Designing a helical minibinder for a hydrophobic site on a fungal polyketide cyclase/dehydrase

An oily protein surface offers a binder few charges to pair with, so recognition has to come largely from shape. The site considered here, on a polyketide cyclase/dehydrase from Dikarya, posed that problem: its strands, loops and helices presented mostly phenylalanine, leucine, isoleucine and methionine. All structures and binding effects described here came from computation, not measurement, and may be mistaken.

Target sequence, possibly one domain of the protein: MGVRIETTPIEINASPERVREVMLEFAKIPEWHQAQFKSLSVPSGKNAKDLVPGDKLDVSLSSGMSFSPTILENTPARLMWRGSLPFIFTGDHAFEFHPSEITPGSTRFAHYEDFSGILSFMMSAKSSSGASAIEGFDKFNKDLKERCESGV

Starting binder, 66 residues: DDFMRILAEGFSGDFSSIRAYIDVVRKLIDYLADLAENGSPEEREELEEAAEELEELKEELEEELD

Predicted complex (target, then binder):
Amino acid sequence: MGVRIETTPIEINASPERVREVMLEFAKIPEWHQAQFKSLSVPSGKNAKDLVPGDKLDVSLSSGMSFSPTILENTPARLMWRGSLPFIFTGDHAFEFHPSEITPGSTRFAHYEDFSGILSFMMSAKSSSGASAIEGFDKFNKDLKERCESGV
Amino acid sequence: DDFMRILAEGFSGDFSSIRAYIDVVRKLIDYLADLAENGSPEEREELEEAAEELEELKEELEEELD
């Protein structure tokens, strides 16, 4: 049984394609978001839009932590990657880009992570680690919304 | 936070050596023991169960060394 950390989906006044495009411009993320991610890069040099399941990312967090998750999905609807210590702690981090059901042409953006493994219980929303992750997801969502809506 | 730092060592490590993986597991076991000393009865129970599972994993990995 796993633990999910998630935020309430938000409305972004830009098309799902535009939101995904902004998200995939990894080199530009530091221009609009500094709270959790220091950098994301593709070690192969491949364009992020061309990543397929099995490809690696290099993630450097503002905390100083670095790791190399594996892409699980990169479709128009979802970007998902996995960081794992087998059996101990696996996190499947997901971003979803859906057409808004409220505002035609806008995006309903979902952001969550599913944890599994022996230590997954430590990421519950009640824990300090889980609460901190939720705050980080919320900040990222807000920053992404502002970037997408600024017309850049 | 020591939990996330220990995990980062595991995520970023090249585990071509079982010994390196065992080191991460041992650090996690030690970390859980420290938390259990300061936890409520409910928190202690969860932490001790997790530590027991990690000990079992560590024993399995150590069998690969000898």

In the starting model, helix 1 of the binder laid F3, L7, A8 and F11 across a target surface that included M65, F67, L85 and F89. Helix 2 brought Y21, L28 and L32 to the target's L85, I88, L119 and M122, while helix 3 ran along its F87, I88, I118 and F121. Each mutant was made from the best design so far, called the reference, and compared with it. All changes were to the binder.

1. P41G, in helix 3, was predicted to leave binding about the same. Neither proline nor glycine made a lasting contact with the target. Glycine frees a backbone that proline restrains, but that freedom seemed to matter little here. The starting design remained the reference.

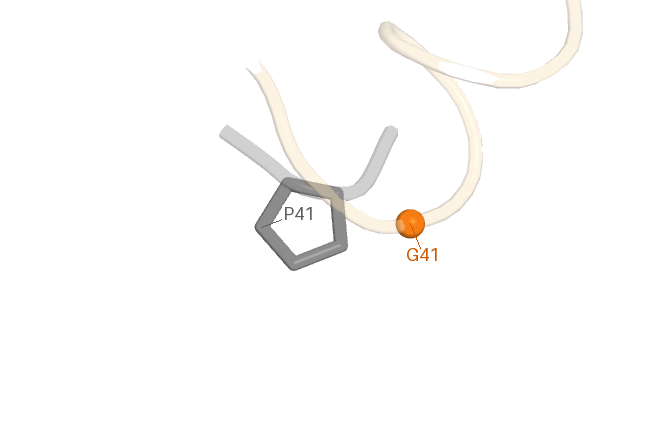
P41G, with no target residue near enough to draw; close-ups show the old side chain in gray, the new one in orange and target residues in blue. Only one of the repeated predictions is pictured each time, with dashes for its possible hydrogen bonds; some don't hold up in repeat predictions, and the text doesn't count them.

2. V25T, in helix 2, was predicted to improve binding. Valine had only grazed the target's I88, whereas threonine rested against it. The two side chains are branched and similar in size, with threonine carrying a hydroxyl in place of one methyl. No new hydrogen bond to the target appeared, so a small adjustment in fit was a possible explanation. This mutant became the reference.

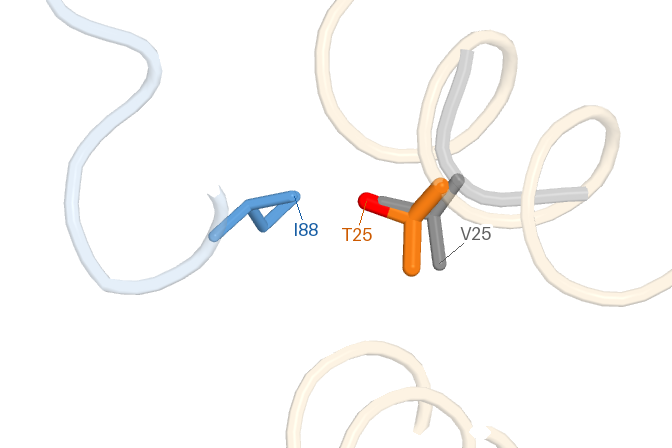
V25T beside the target's I88.

3. With A50I, in helix 3, the binder was predicted to bind much worse. Isoleucine touched the target's F121, as alanine had, but its helix neighbours E46, E53 and L57 lost their contacts with target F121, I118 and F87, respectively. Elsewhere, binder M4 reached target M123 and binder L35 reached target M122. The larger, branched side chain probably wedged helix 3 away from the surface: extra hydrophobic bulk needs room. A50 was kept.

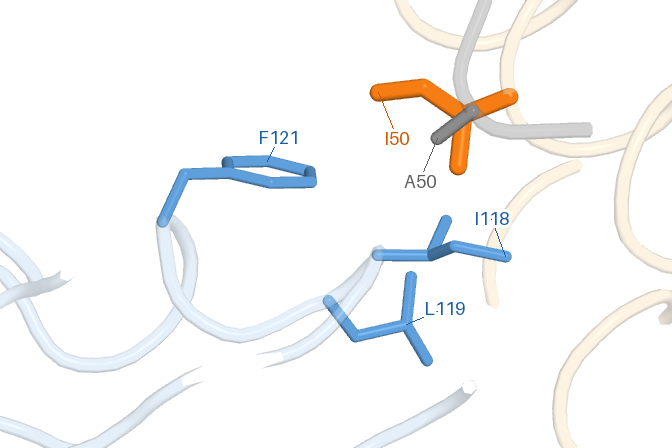
A50I with the target's I118, L119 and F121.

4. A8S in helix 1, together with R26E and L28F in helix 2, was predicted to improve binding. Serine kept alanine's contact with target M65, and position 26 stayed clear of the target. F28 retained the leucine's contacts with target I88 and L119 and also reached L85. Binder Y31 gained a contact with target M122, although binder S12 lost a hydrogen bond to the backbone of target S66 and binder L54 left target L119. A broad ring filling space between aliphatic side chains was a plausible source of the gain, but L28F was not tested alone. All three changes entered the reference.

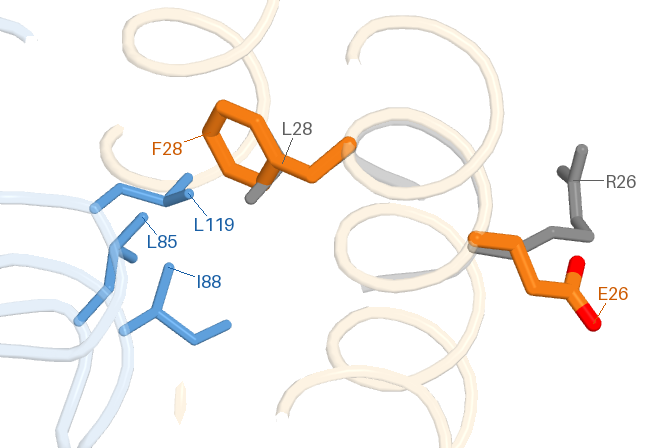
L28F and R26E, with the target's L85, I88 and L119.

5. L35E, in helix 2, made no appreciable difference to predicted binding. Leucine had brushed the target's M122; glutamate made no steady contact, and binder L54 returned to target L119. Position 35 apparently lay far enough toward the rim to tolerate a charge. The reference stayed as it was.

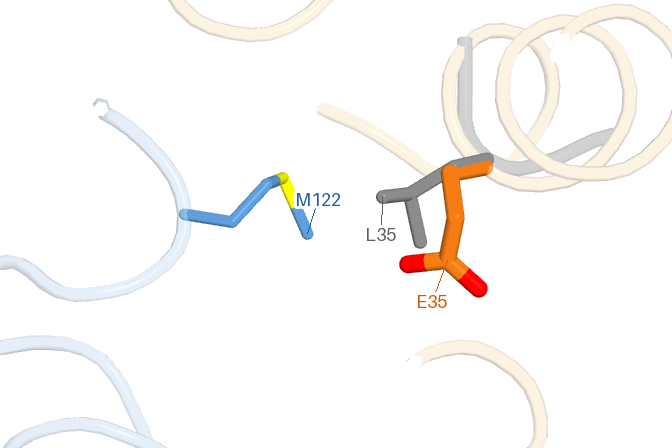
L35E near the target's M122.

6. The mutant with A20G and A33S, both in helix 2, was predicted to bind better. Neither position had a steady target contact before or after. Binder F3 gained a contact with target M123, while binder Y21 and Y31 lost theirs with target I88 and M122. These contacts did not readily explain the result, especially as glycine and serine usually favor a helix less than alanine does. Both changes were carried forward in the new reference.

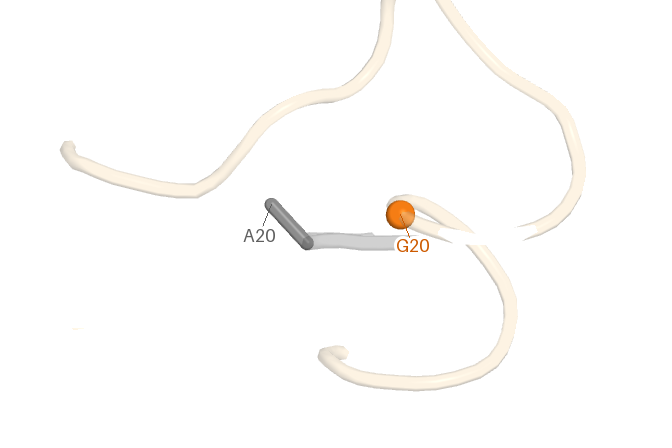
A20G, with no target residue close enough to be shown.

7. L47S, in helix 3, was predicted to impair binding. Leucine had lain against the ring of the target's F121, which the short, polar serine hardly reached. Binder Y31 and L35 both settled against target M122, but this did not compensate. The likely cost was the loss of nonpolar cover for F121, and L47 was retained.

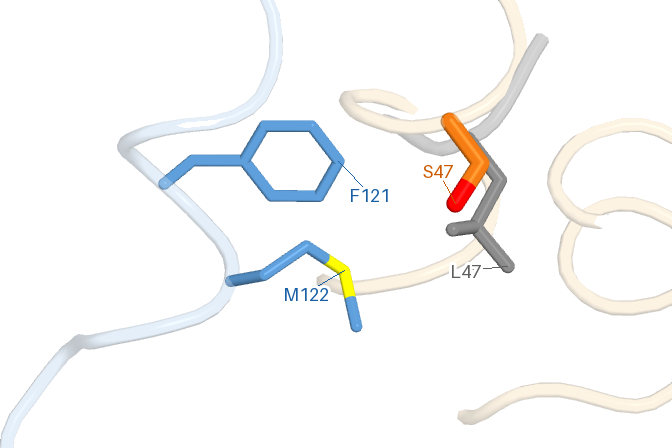
L47S with the target's F121 and M122.

8. Combining F11Y in helix 1 with E53Y in helix 3 gave a mutant predicted to bind far worse. Y11 kept the phenylalanine's contacts with target M65, F67, G83, S84 and L85 and added a hydrogen bond to the G83 backbone. Y53 touched target I118, as glutamate had. Binder L7, Y21 and Y31 also gained contacts, so the interface looked richer despite the outcome. Burying a hydroxyl can cost more than its hydrogen bond repays, and a ring at 53 may have fitted poorly, but the two effects could not be separated. Neither change was kept.

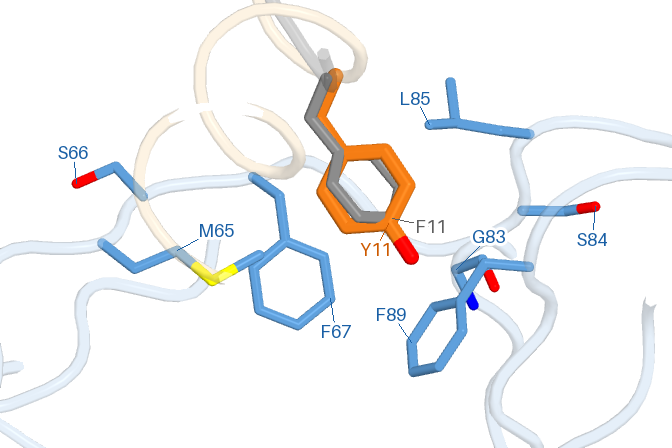
F11Y among the target's M65, F67, G83, S84, L85 and F89.

9. K27D and Y31F in helix 2, with L47S in helix 3, were predicted to impair binding. Position 27 remained out of contact. F31 sat against target M122, which tyrosine had only skimmed, but S47 again gave up most of the contact with target F121. Binder Y21 and L35 gained contacts, while binder F3 lost target M123. Since L47S had been unfavorable alone, it probably accounted for the decline, and the other changes did not rescue it. The reference was unchanged.

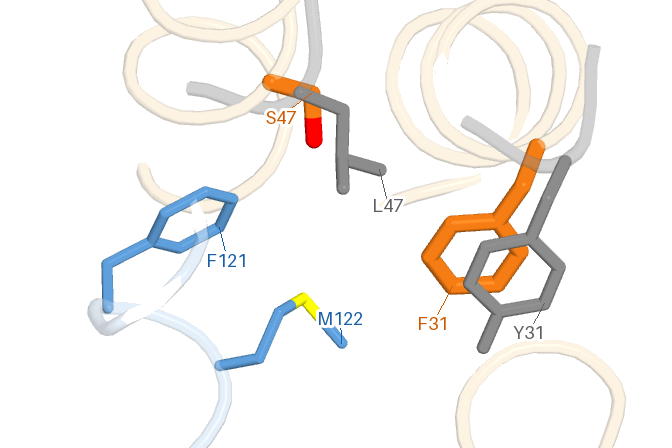
L47S and Y31F with the target's F121 and M122.

10. After G10A, in helix 1, the binder was predicted to bind about as well as before. The added methyl turned a glancing touch on target L85 into a firmer one. Binder Y21 also gained a hydrogen bond to the backbone of target L85 and a contact with target I88. There was evidently room for alanine, but the extra contacts brought no clear benefit, and G10 stayed.

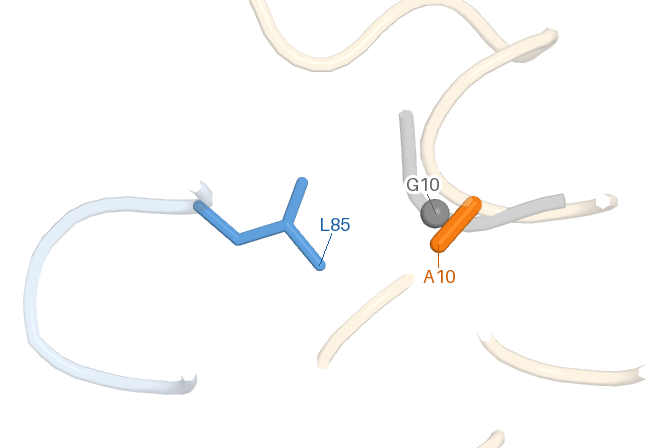
G10A next to the target's L85.

11. E46N and E53Q, both in helix 3, had little effect on predicted binding. The shorter N46 only brushed target F121, where glutamate had made fuller contact, and Q53 still lay against target I118. Both partners were nonpolar, so the glutamates had probably offered the carbon portions of their side chains, with their charges contributing little. The changes were not adopted.

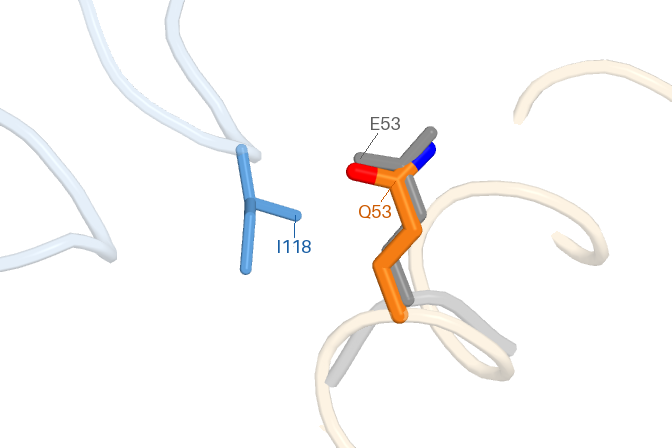
E53Q beside the target's I118.

12. L7M, in helix 1, was predicted to make the design bind worse. Methionine met the same target residues as leucine, M65 and F89, so the contacts alone did not explain the loss. A flexible, unbranched chain may have filled this space less snugly, or paid more to be held still. Leucine remained in the reference.

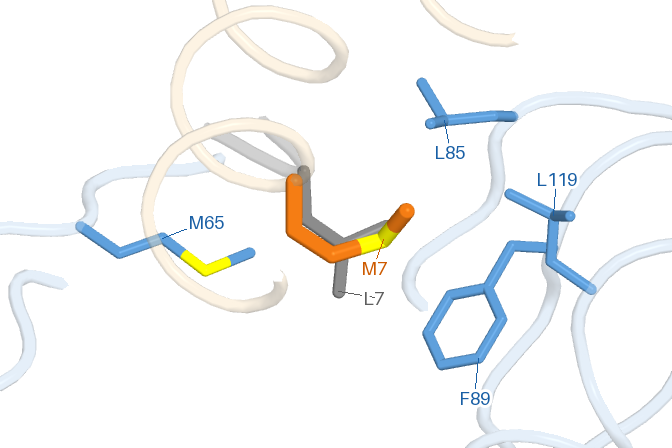
L7M among the target's M65, L85, F89 and L119.

13. N38R, in helix 2, left predicted binding essentially unchanged. Asparagine had no steady contact with the target, and the longer, positively charged arginine found none either. With no partner to engage, the new charge presumably faced solvent. N38 was kept.

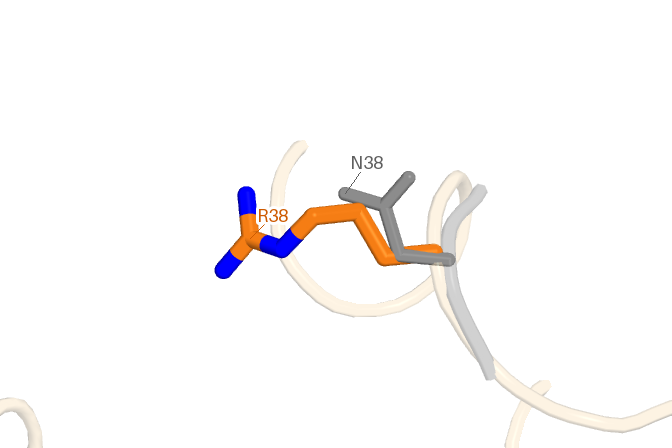
N38R, with no target residue within drawing distance.

14. A mutant carrying F11Y in helix 1 and T25Y in helix 2 was predicted to bind worse. Y11 had the same target neighbours as phenylalanine, this time without a hydrogen bond. Y25 pressed against target I88, which T25 touched only lightly in the current reference. Meanwhile, binder Y21 lost its hydrogen bond to the backbone of target P86, and binder L57 lost target I88. The large ring at 25 may have crowded these neighbours, though F11Y, common to two unfavorable mutants, was also suspect. Both changes were discarded.

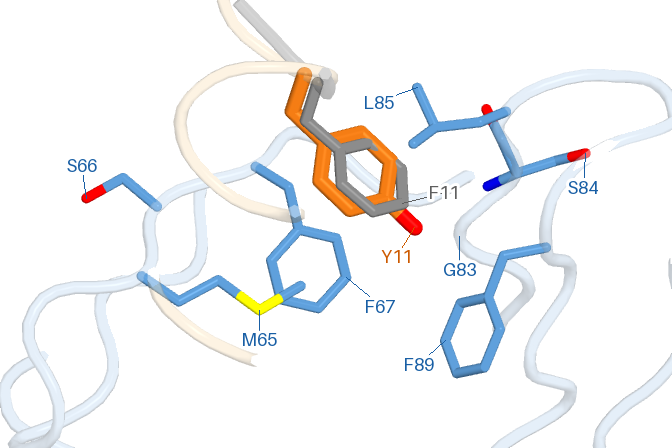
F11Y surrounded by the target's M65, F67, G83, S84, L85 and F89.

15. L32N with L35D, both in helix 2, was predicted to impair binding severely. Asparagine kept only a trace of leucine's contact with target L119, and aspartate lost the faint contact with target M122, which binder Y31 now reached. Because position 35 had tolerated glutamate, the polar replacement of L32 was the likelier cause, although aspartate is also a poorer helix former than glutamate. The reference kept both leucines.

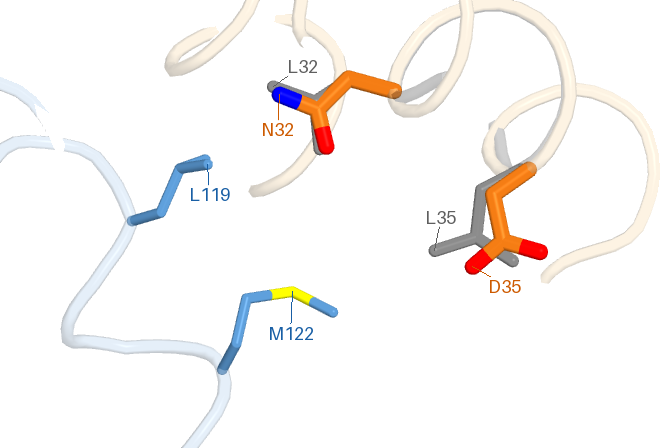
L32N and L35D with the target's L119 and M122.

16. F3L in helix 1, paired with L35I in helix 2, was predicted to bind much worse. F3 had spanned target F89, L119, M122 and M123. Leucine lost F89 and merely grazed the others, along with target S129. I35 stayed marginal to target M122, as leucine had been, while binder Y31 gained a contact there. The pattern suggested that position 3 needed the reach of a ring, although F3L was not isolated. Neither change was carried forward.

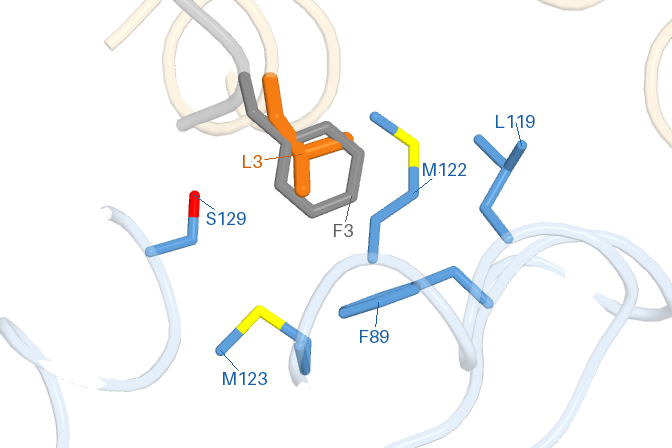
F3L with the target's F89, L119, M122, M123 and S129.

17. For A50D and L54M, both in helix 3, the prediction was far worse binding. D50 still faced target F121, and M54 kept the leucine's contacts with target I88 and I118. Binder E46 lost F121, as it had with A50I, while binder Y21 gained target I88. Aspartate put both bulk and charge against an aromatic ring, which fitted the idea of a tight space at position 50, but methionine may have shared the blame. The reference stood.

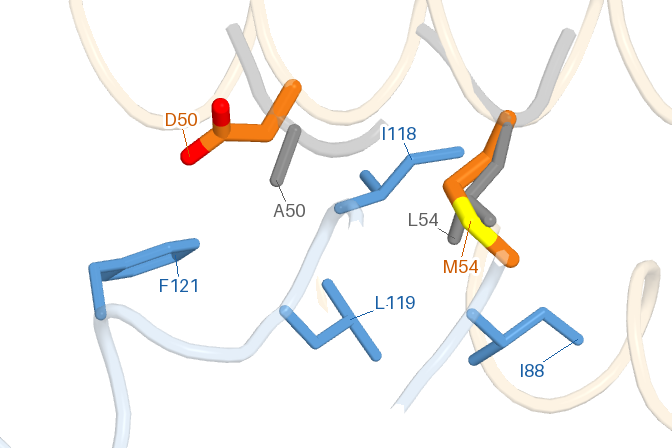
L54M and A50D with the target's I88, I118, L119 and F121.

18. S40G, in the loop before helix 3, was predicted to bind about the same. Neither residue made a steady target contact, and loops generally accommodate glycine easily. Serine was retained.

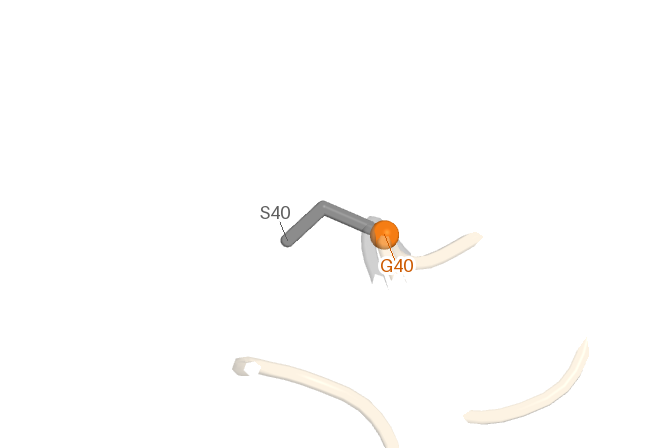
S40G, with no target residue near enough to appear.

The best design overall was mutant 6, which carried A8S, A20G, V25T, R26E, L28F and A33S. It was predicted to bind far better than the starting design, and its interface was modelled with confidence.

Final sequence: DDFMRILSEGFSGDFSSIRGYIDVTEKFIDYLSDLAENGSPEEREELEEAAEELEELKEELEEELD

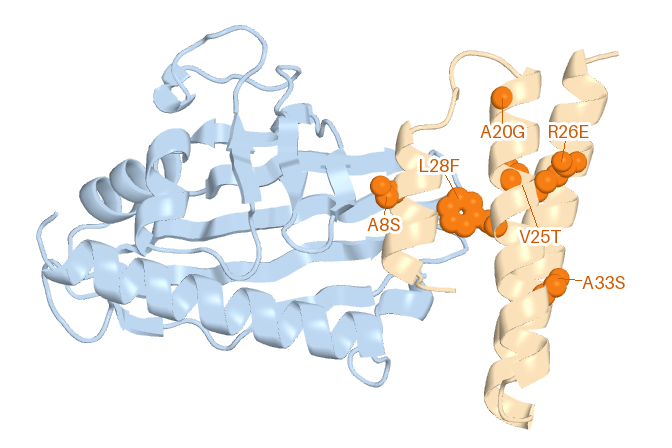
The final complex, with the target in pale blue, the binder in pale orange and side chains that differ from the start as orange spheres.

For this target, the predictions favored nonpolar side chains matched in size to the space available. In helix 1, these were F3 over the target's F89, L119, M122 and M123, L7 against M65 and F89, and F11 across M65, F67 and G83 to L85. In the following loop and helix 2, binder F15 covered target L85 and P86, binder Y21 hydrogen-bonded to the P86 backbone, F28 bridged target L85, I88 and L119, and L32 met target L119. Threonine suited binder position 25. Helix 3 did best with L47 and a small A50 against target F121, while its L54 and L57 lay along target I118, I88 and F87.

The predictions argued against bulk at binder position 50, serine at 47 and methionine at 7. On evidence from combined changes only, they also disfavored a smaller residue at 3, tyrosine at 11, a polar residue at 32 and a charge at 50. Positions 35, 38, 40, 41, 46 and 53 tolerated at least some substitutions. Added contacts alone were an unreliable guide, and the predictions favored preserving the close hydrophobic fit of all three helices.